A binder for this Dabb family protein, from an unclassified Aureispira, faces a mixed chemical problem: it must cover a largely helical patch where nonpolar side chains lie close to charged and polar ones. Burying the first kind is generally favorable, while burying the second costs energy unless they find partners.

The target sequence, which may be a single domain of the protein: MGCKLEKMLRHIVLFKIFDPEHNIPKAMAFFYTLPEIEEVQHFSLQQDQDSILLYTEFESKAALKIYLEHDIHTEVKRNTERLIEEKKIFDF

The starting binder, a nanobody of 123 residues: QVQLVESGGGLVQAGGSLRLSCTASGRTFSLIAIAWFRQAPGKERDRVSAIYLEGDVTWYHDSVKGRFTISRDNAKNTVYLQMNSLKPEDTAVYYCAAMDRSIIRPGRPYAYWGQGTQVTVSS

In silico complex, binder last:
Amino acid sequence: MGCKLEKMLRHIVLFKIFDPEHNIPKAMAFFYTLPEIEEVQHFSLQQDQDSILLYTEFESKAALKIYLEHDIHTEVKRNTERLIEEKKIFDF
Amino acid sequence: QVQLVESGGGLVQAGGSLRLSCTASGRTFSLIAIAWFRQAPGKERDRVSAIYLEGDVTWYHDSVKGRFTISRDNAKNTVYLQMNSLKPEDTAVYYCAAMDRSIIRPGRPYAYWGQGTQVTVSS
């Protein structure tokens, strides 16, 4: 039994949303398609008054790269980028 | 558990209309989305439309925009897919599926699926 827990890569994004009353529901709808991407190991969304927290985990940096380049992710980005005032990315 | 039952499929001429229903029962309070998928013989199952229950935000695949409308009736725990201007390429088994905020599995985020209803559009 030499194998230990492999560290999951956590990819966390905090989005501040323009016109949050109207745009948070739209952004959330697109973000909920992201777990269709096989490489996503964990998925959670949280929201508050003007922000969305997207929590994802991946087995590796290679898996994260596949996720970021996936057609689904590209479609989500294309449809949400104008709704986003600011985003902060935390990878660890 | 949640059970989903589809109805409303059938045979229709091109240009015609059908309305599909998906009724949810059981522990429905944690559902966040209902989606319609379709699968034609020999093809992958594709998402056709979805409704996200917070705010009633809707999504449509480009191939059905302007022709299909998704809606819901909370009192009946029912989601509808109104399909207008039907084309032979819309022929498929249509499934409703539900996403539960507590059970979002990567690659398979819809925890609950109906048994499907056949839609056949003849030329």

Numbering runs sequentially along each chain, with no antibody scheme. All structures and binding effects here come from computer prediction, and none is measured. Each candidate is made from the best design so far and compared with it.

## Candidate 1

Problem: The binder's Y110, in CDR3, only grazes the target's E36. What does Y to K at position 110 do?

Solution: It is predicted to weaken binding, and no reliable pose emerges. Lysine might pair with glutamate, but opposite charge apparently does not make up for the lost ring.

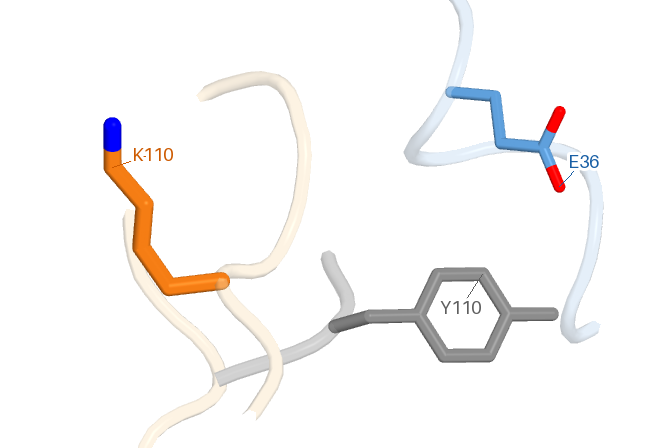
Y to K at position 110 near the target's E36, laid onto the earlier pose, with the old side chain gray, the new one orange and target residues blue. Throughout, dashed lines are the polar contacts of just the one model drawn; the text goes by what most predictions agree on, which may be fewer bonds.

## Candidate 2

Problem: The binder's P106, in CDR3, rests on the target's V40 and Q41. How does P to E at position 106 fare?

Solution: It comes out behind in the prediction, with no dependable placement. Proline restricts the backbone, so replacing it may loosen the loop.

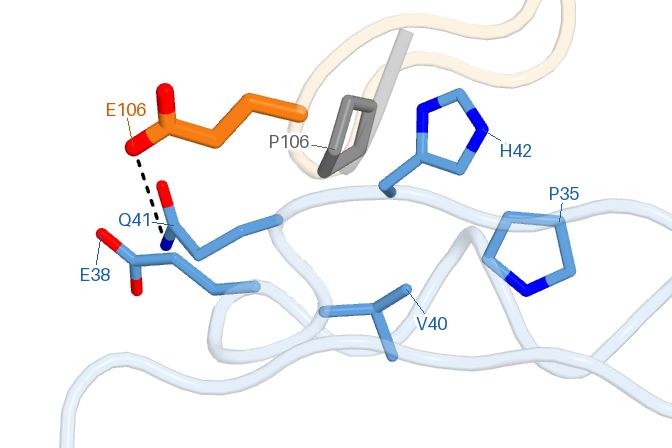
P to E at position 106, with the target's P35, E38, V40, Q41 and H42.

## Candidate 3

Problem: The binder's Y52, in CDR2, lies against the target's A29 and Y32, and its P106 against V40 and Q41. What follows from Y to L at position 52 with P to V at position 106?

Solution: The pair is expected to give a weaker binder, and its pose is uncertain. Both replacements are nonpolar, so shape may matter, but their effects cannot be separated.

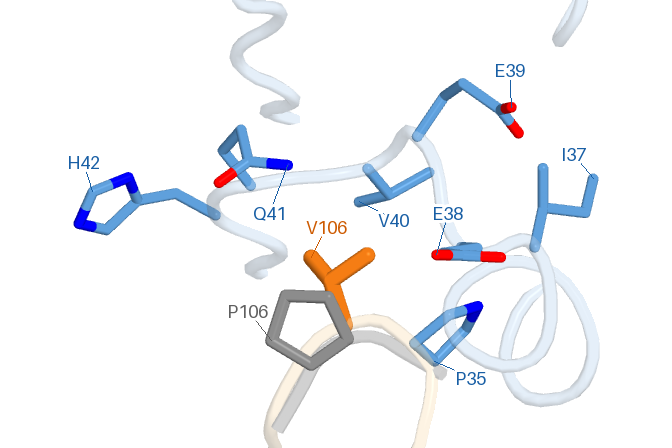
P to V at position 106, laid onto the earlier pose, with target residues including P35, V40 and Q41.

## Candidate 4

Problem: What happens with P to M at position 106, where the binder's proline meets the target's V40 and Q41?

Solution: Binding is predicted to weaken, and the binder cannot be placed with confidence. Methionine offers nonpolar surface but probably lacks the backbone restraint this loop needs.

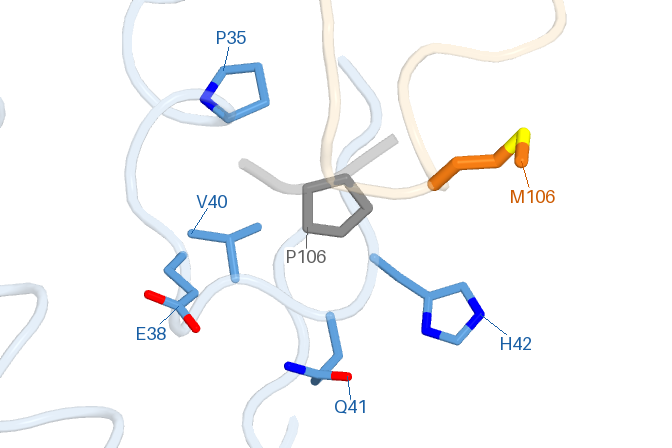
P to M at position 106, with target residues including V40 and Q41.

## Candidate 5

Problem: The binder's W59, in CDR2, has no consistent contact with the target. What does W to L at position 59 bring?

Solution: It is predicted to strengthen binding and is carried forward. L59 packs against the target's F30, suggesting that a smaller nonpolar side chain fits this helix better than the bulky indole.

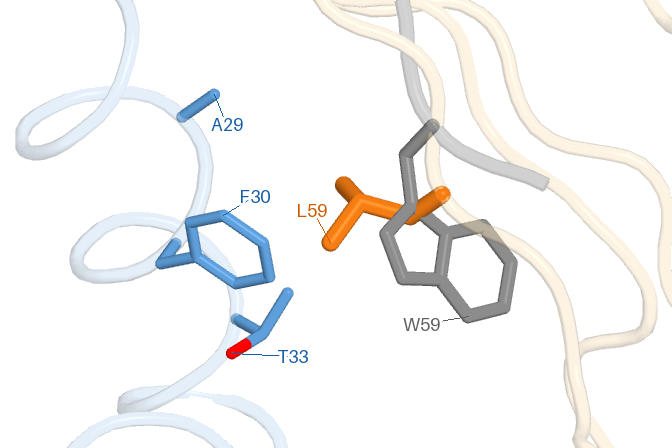
W to L at position 59, with the target's A29, F30 and T33.

## Candidate 6

Problem: The binder's E54, in CDR2, hydrogen bonds to the target's Q47 in the starting design but now just brushes its P25. How does E to P at position 54 compare?

Solution: It comes out far ahead in the prediction and joins the best design so far. P54 itself hardly meets the target, but the binder's Y52 gains contacts with the target's P25 and M28. Proline may act indirectly, shaping CDR2 so that the tyrosine sits better.

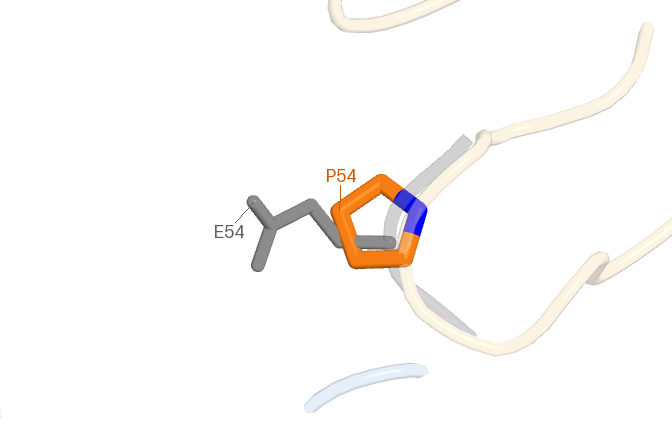
E to P at position 54, with no target residue close enough to be drawn.

## Candidate 7

Problem: The binder's P106 still sits on the target's V40 and Q41. What is the effect of P to L at position 106?

Solution: A weaker binder is expected. L106 touches the target's Q41 and H42 but leaves V40, and the binder's G107 loses its backbone hydrogen bond to the target's P35. Both changes suggest a disturbed loop.

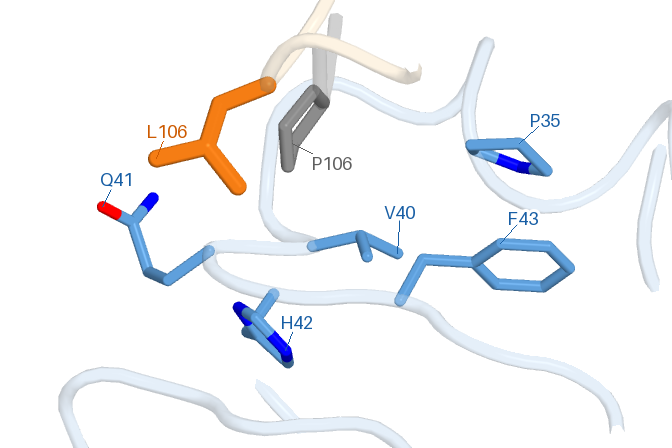
P to L at position 106, with the target's P35, V40, Q41, H42 and F43.

## Candidate 8

Problem: The binder's L59 now contacts the target's A29 and F30, while its P106 contacts V40 and Q41. What comes of L to Y at position 59 with P to L at position 106?

Solution: The candidate falls far behind in the prediction and has no trustworthy pose. The edit at 106 is less damaging alone, so the bulky tyrosine probably adds a cost.

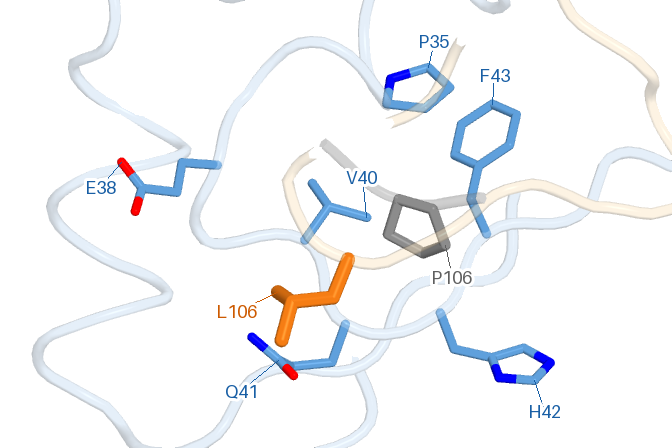
P to L at position 106, with target residues including V40, Q41 and H42.

## Candidate 9

Problem: The binder's Y52 spans the target's P25, M28, A29 and Y32. What does Y to K at position 52 do?

Solution: It is predicted to weaken binding greatly. K52 keeps only the contact with the target's A29. A thin, charged chain seems a poor cover for this broad, mostly nonpolar surface.

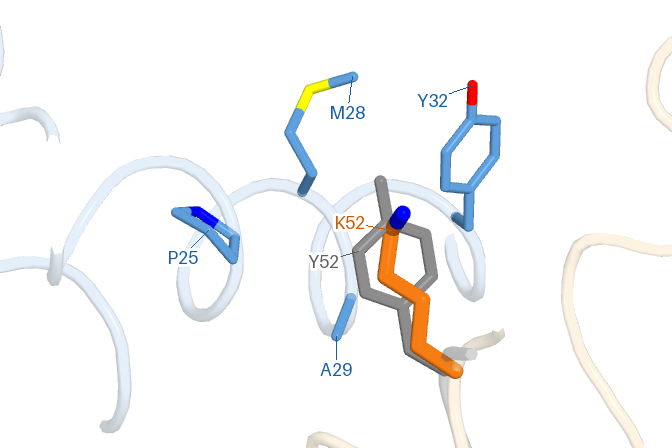
Y to K at position 52, with the target's P25, M28, A29 and Y32.

## Candidate 10

Problem: The binder's G107, in CDR3, forms a backbone hydrogen bond with the target's P35. How does G to S at position 107 fare?

Solution: Predicted binding is about unchanged, and the edit is not kept. S107 touches the target's E38 in place of that bond, so the gain and loss may cancel.

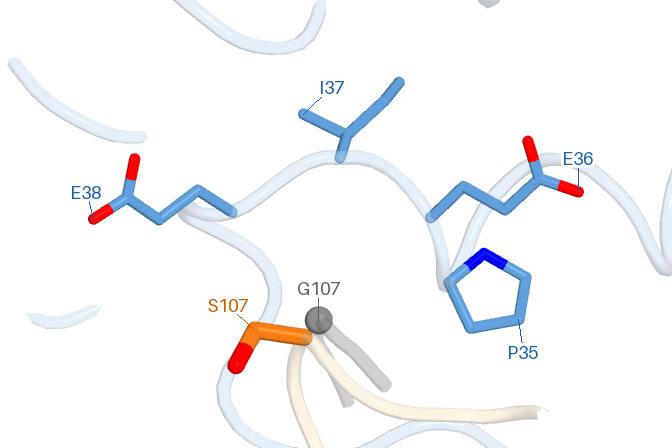
G to S at position 107, with the target's P35, E36, I37 and E38.

## Candidate 11

Problem: The binder's L59 lies on the target's A29 and F30, and its Y110 now packs against and hydrogen bonds to the target's E36. What about L to Q at position 59 with Y to R at position 110?

Solution: This is expected to be a much weaker binder, with no settled pose. Losing either the nonpolar leucine or the tyrosine's ring and hydroxyl could be responsible.

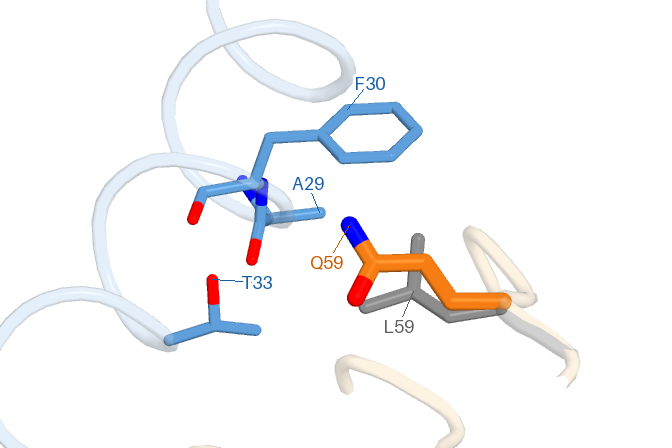
L to Q at position 59, laid onto the earlier pose, with the target's A29, F30 and T33.

## Candidate 12

Problem: What does L to F at position 59 do, where the binder's leucine meets the target's A29 and F30?

Solution: Predicted binding weakens sharply. F59 keeps both contacts, although the binder's framework R47 leaves the target's T33. The binder's D62 also moves away from the target's like-charged E75, which should help. The contacts do not readily explain so large a loss, though the ring may be too bulky.

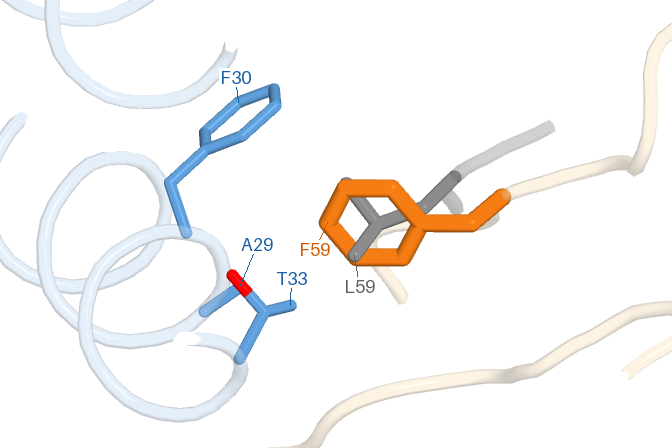
L to F at position 59, with the target's A29, F30 and T33.

## Candidate 13

Problem: The binder's I32, in CDR1, touches the target's Y32, and the binder's Y52 covers the target's P25, M28, A29 and Y32. What follows from I to V at position 32 with Y to S at position 52?

Solution: The prediction puts this candidate far behind. V32 still meets the target's Y32, whereas S52 reaches only A29. The lost ring is the likelier cause, though neither edit is tested alone.

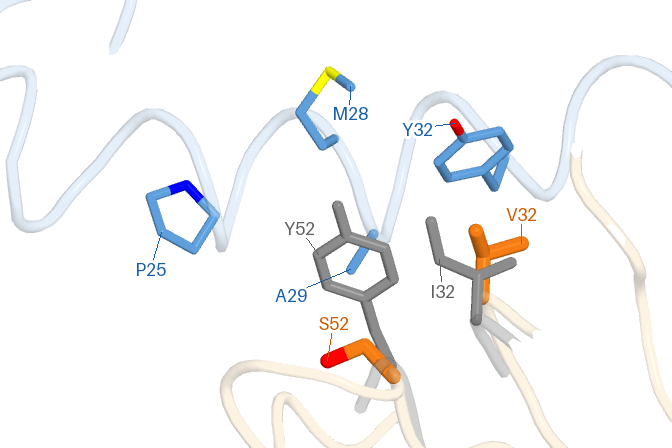
Y to S at position 52 and I to V at position 32, with the target's P25, M28, A29 and Y32.

## Candidate 14

Problem: The binder's L59 rests on the target's A29 and F30, and its P106 on V40 and Q41. How does L to E at position 59 fare with P to H at position 106?

Solution: Much weaker binding is predicted, and the placement is unreliable. A charge against nonpolar residues and a less restrained loop could each contribute.

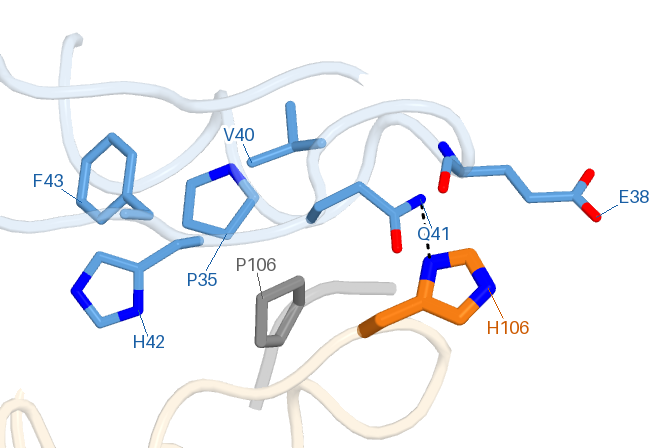
P to H at position 106, with target residues including V40, Q41 and H42.

## Candidate 15

Problem: The binder's Y52 lies across the target's P25, M28, A29 and Y32. What is the effect of Y to M at position 52?

Solution: A far weaker binder is expected. Like lysine and serine, methionine retains only the target's A29. Being nonpolar is apparently not enough without tyrosine's broad, flat shape.

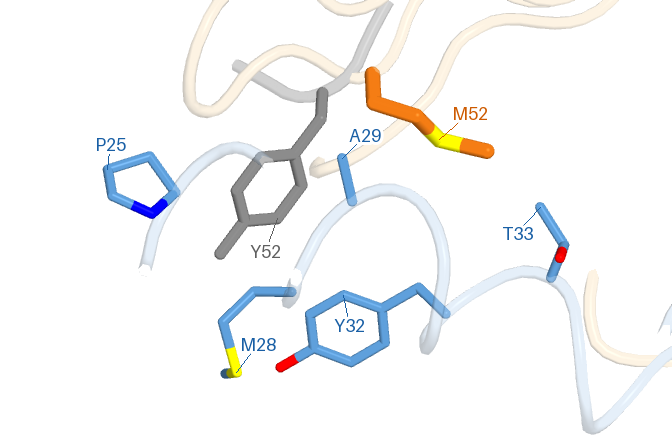
Y to M at position 52, with the target's P25, M28, A29, Y32 and T33.

## Candidate 16

Problem: The binder's Y52 covers the target's P25, M28, A29 and Y32, and its Y110 packs on and hydrogen bonds to E36. What comes of Y to W at position 52 with Y to T at position 110?

Solution: Together they are predicted to weaken binding greatly, leaving the pose unresolved. Tryptophan may be too large or threonine too short, and the pairing cannot tell us which.

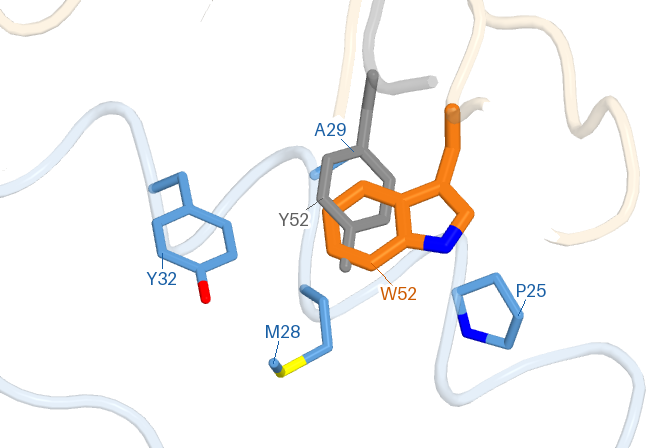
Y to W at position 52, with the target's P25, M28, A29 and Y32.

## Candidate 17

Problem: The binder's Y110 both touches and hydrogen bonds to the target's E36. What does Y to D at position 110 do?

Solution: It comes out behind in the prediction. D110 makes no lasting contact and the pose shifts. The binder's F37 picks up the target's E36, while its V57 and I104 lose the target's K26 and Y32, respectively. Charge repulsion may contribute, but lysine also falls behind here, so losing the tyrosine is the likelier shared cause.

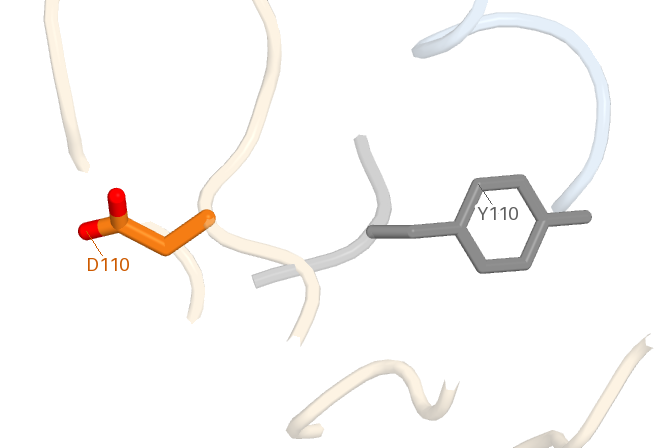
Y to D at position 110, with the old binder laid onto the new pose and no target residue close enough to be drawn.

## Candidate 18

Problem: The binder's A33, in CDR1, has no regular target contact, and its P109, in CDR3, lies on the target's P35 and E36. How does A to M at position 33 fare with P to A at position 109?

Solution: The pair is predicted to strengthen binding greatly, and both edits are kept. M33 reaches the target's A29 and Y32, while A109 preserves the proline's contacts. The binder's V57 loses the target's K26, and its G107 loses the bond to P35. Methionine plausibly fills an empty space, but neither edit can be credited alone.

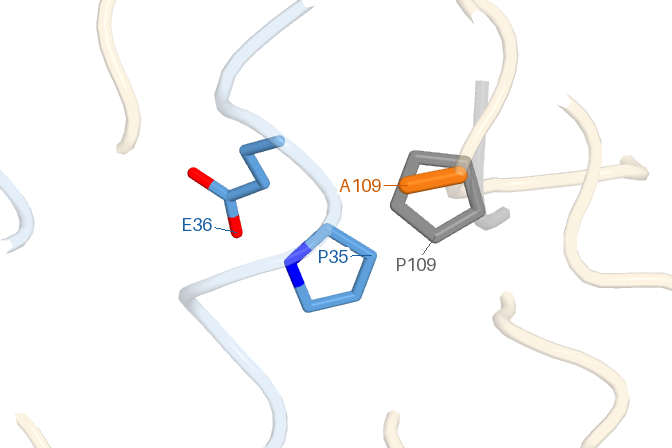
P to A at position 109, with the target's P35 and E36.

## What this target wants

Candidate 18 is the best design overall, with a confidently modelled interface and much stronger predicted binding than the start. It carries A to M at position 33, E to P at position 54, W to L at position 59 and P to A at position 109.

Its sequence: QVQLVESGGGLVQAGGSLRLSCTASGRTFSLIMIAWFRQAPGKERDRVSAIYLPGDVTLYHDSVKGRFTISRDNAKNTVYLQMNSLKPEDTAVYYCAAMDRSIIRPGRAYAYWGQGTQVTVSS

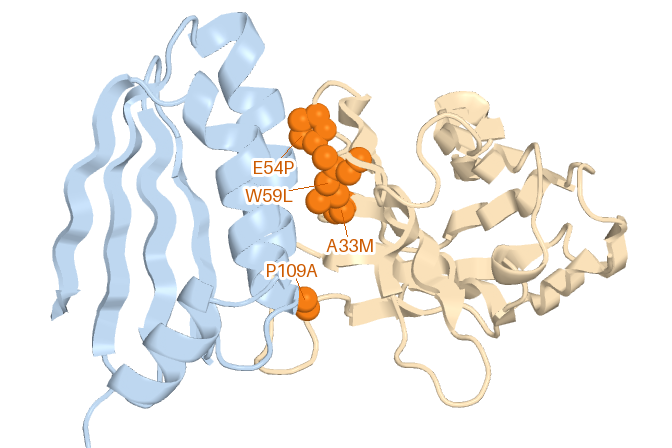
The whole final complex, with the target pale blue, the binder pale orange and side chains that differ from the start as orange spheres.

The predictions favor closely fitted nonpolar cover for the target's helix around P25, M28, A29, F30 and Y32. On the binder, that means tyrosine at 52, supported by proline at 54, and leucine at 59. Methionine at 33 is favored in company with alanine at 109. The binder's I32, M99 and I104 complete the packing around the target's Y32, though none is tested alone.

Beyond that patch, the predictions favor the binder's proline at 106 beside the target's Q41, and its tyrosine at 110 against the target's E36, which also forms a salt bridge with the binder's R47. Position 107 accepts glycine or serine. They argue against flexible or small replacements at 52, aromatic bulk at 59, charge at 110 and every substitute tried at 106.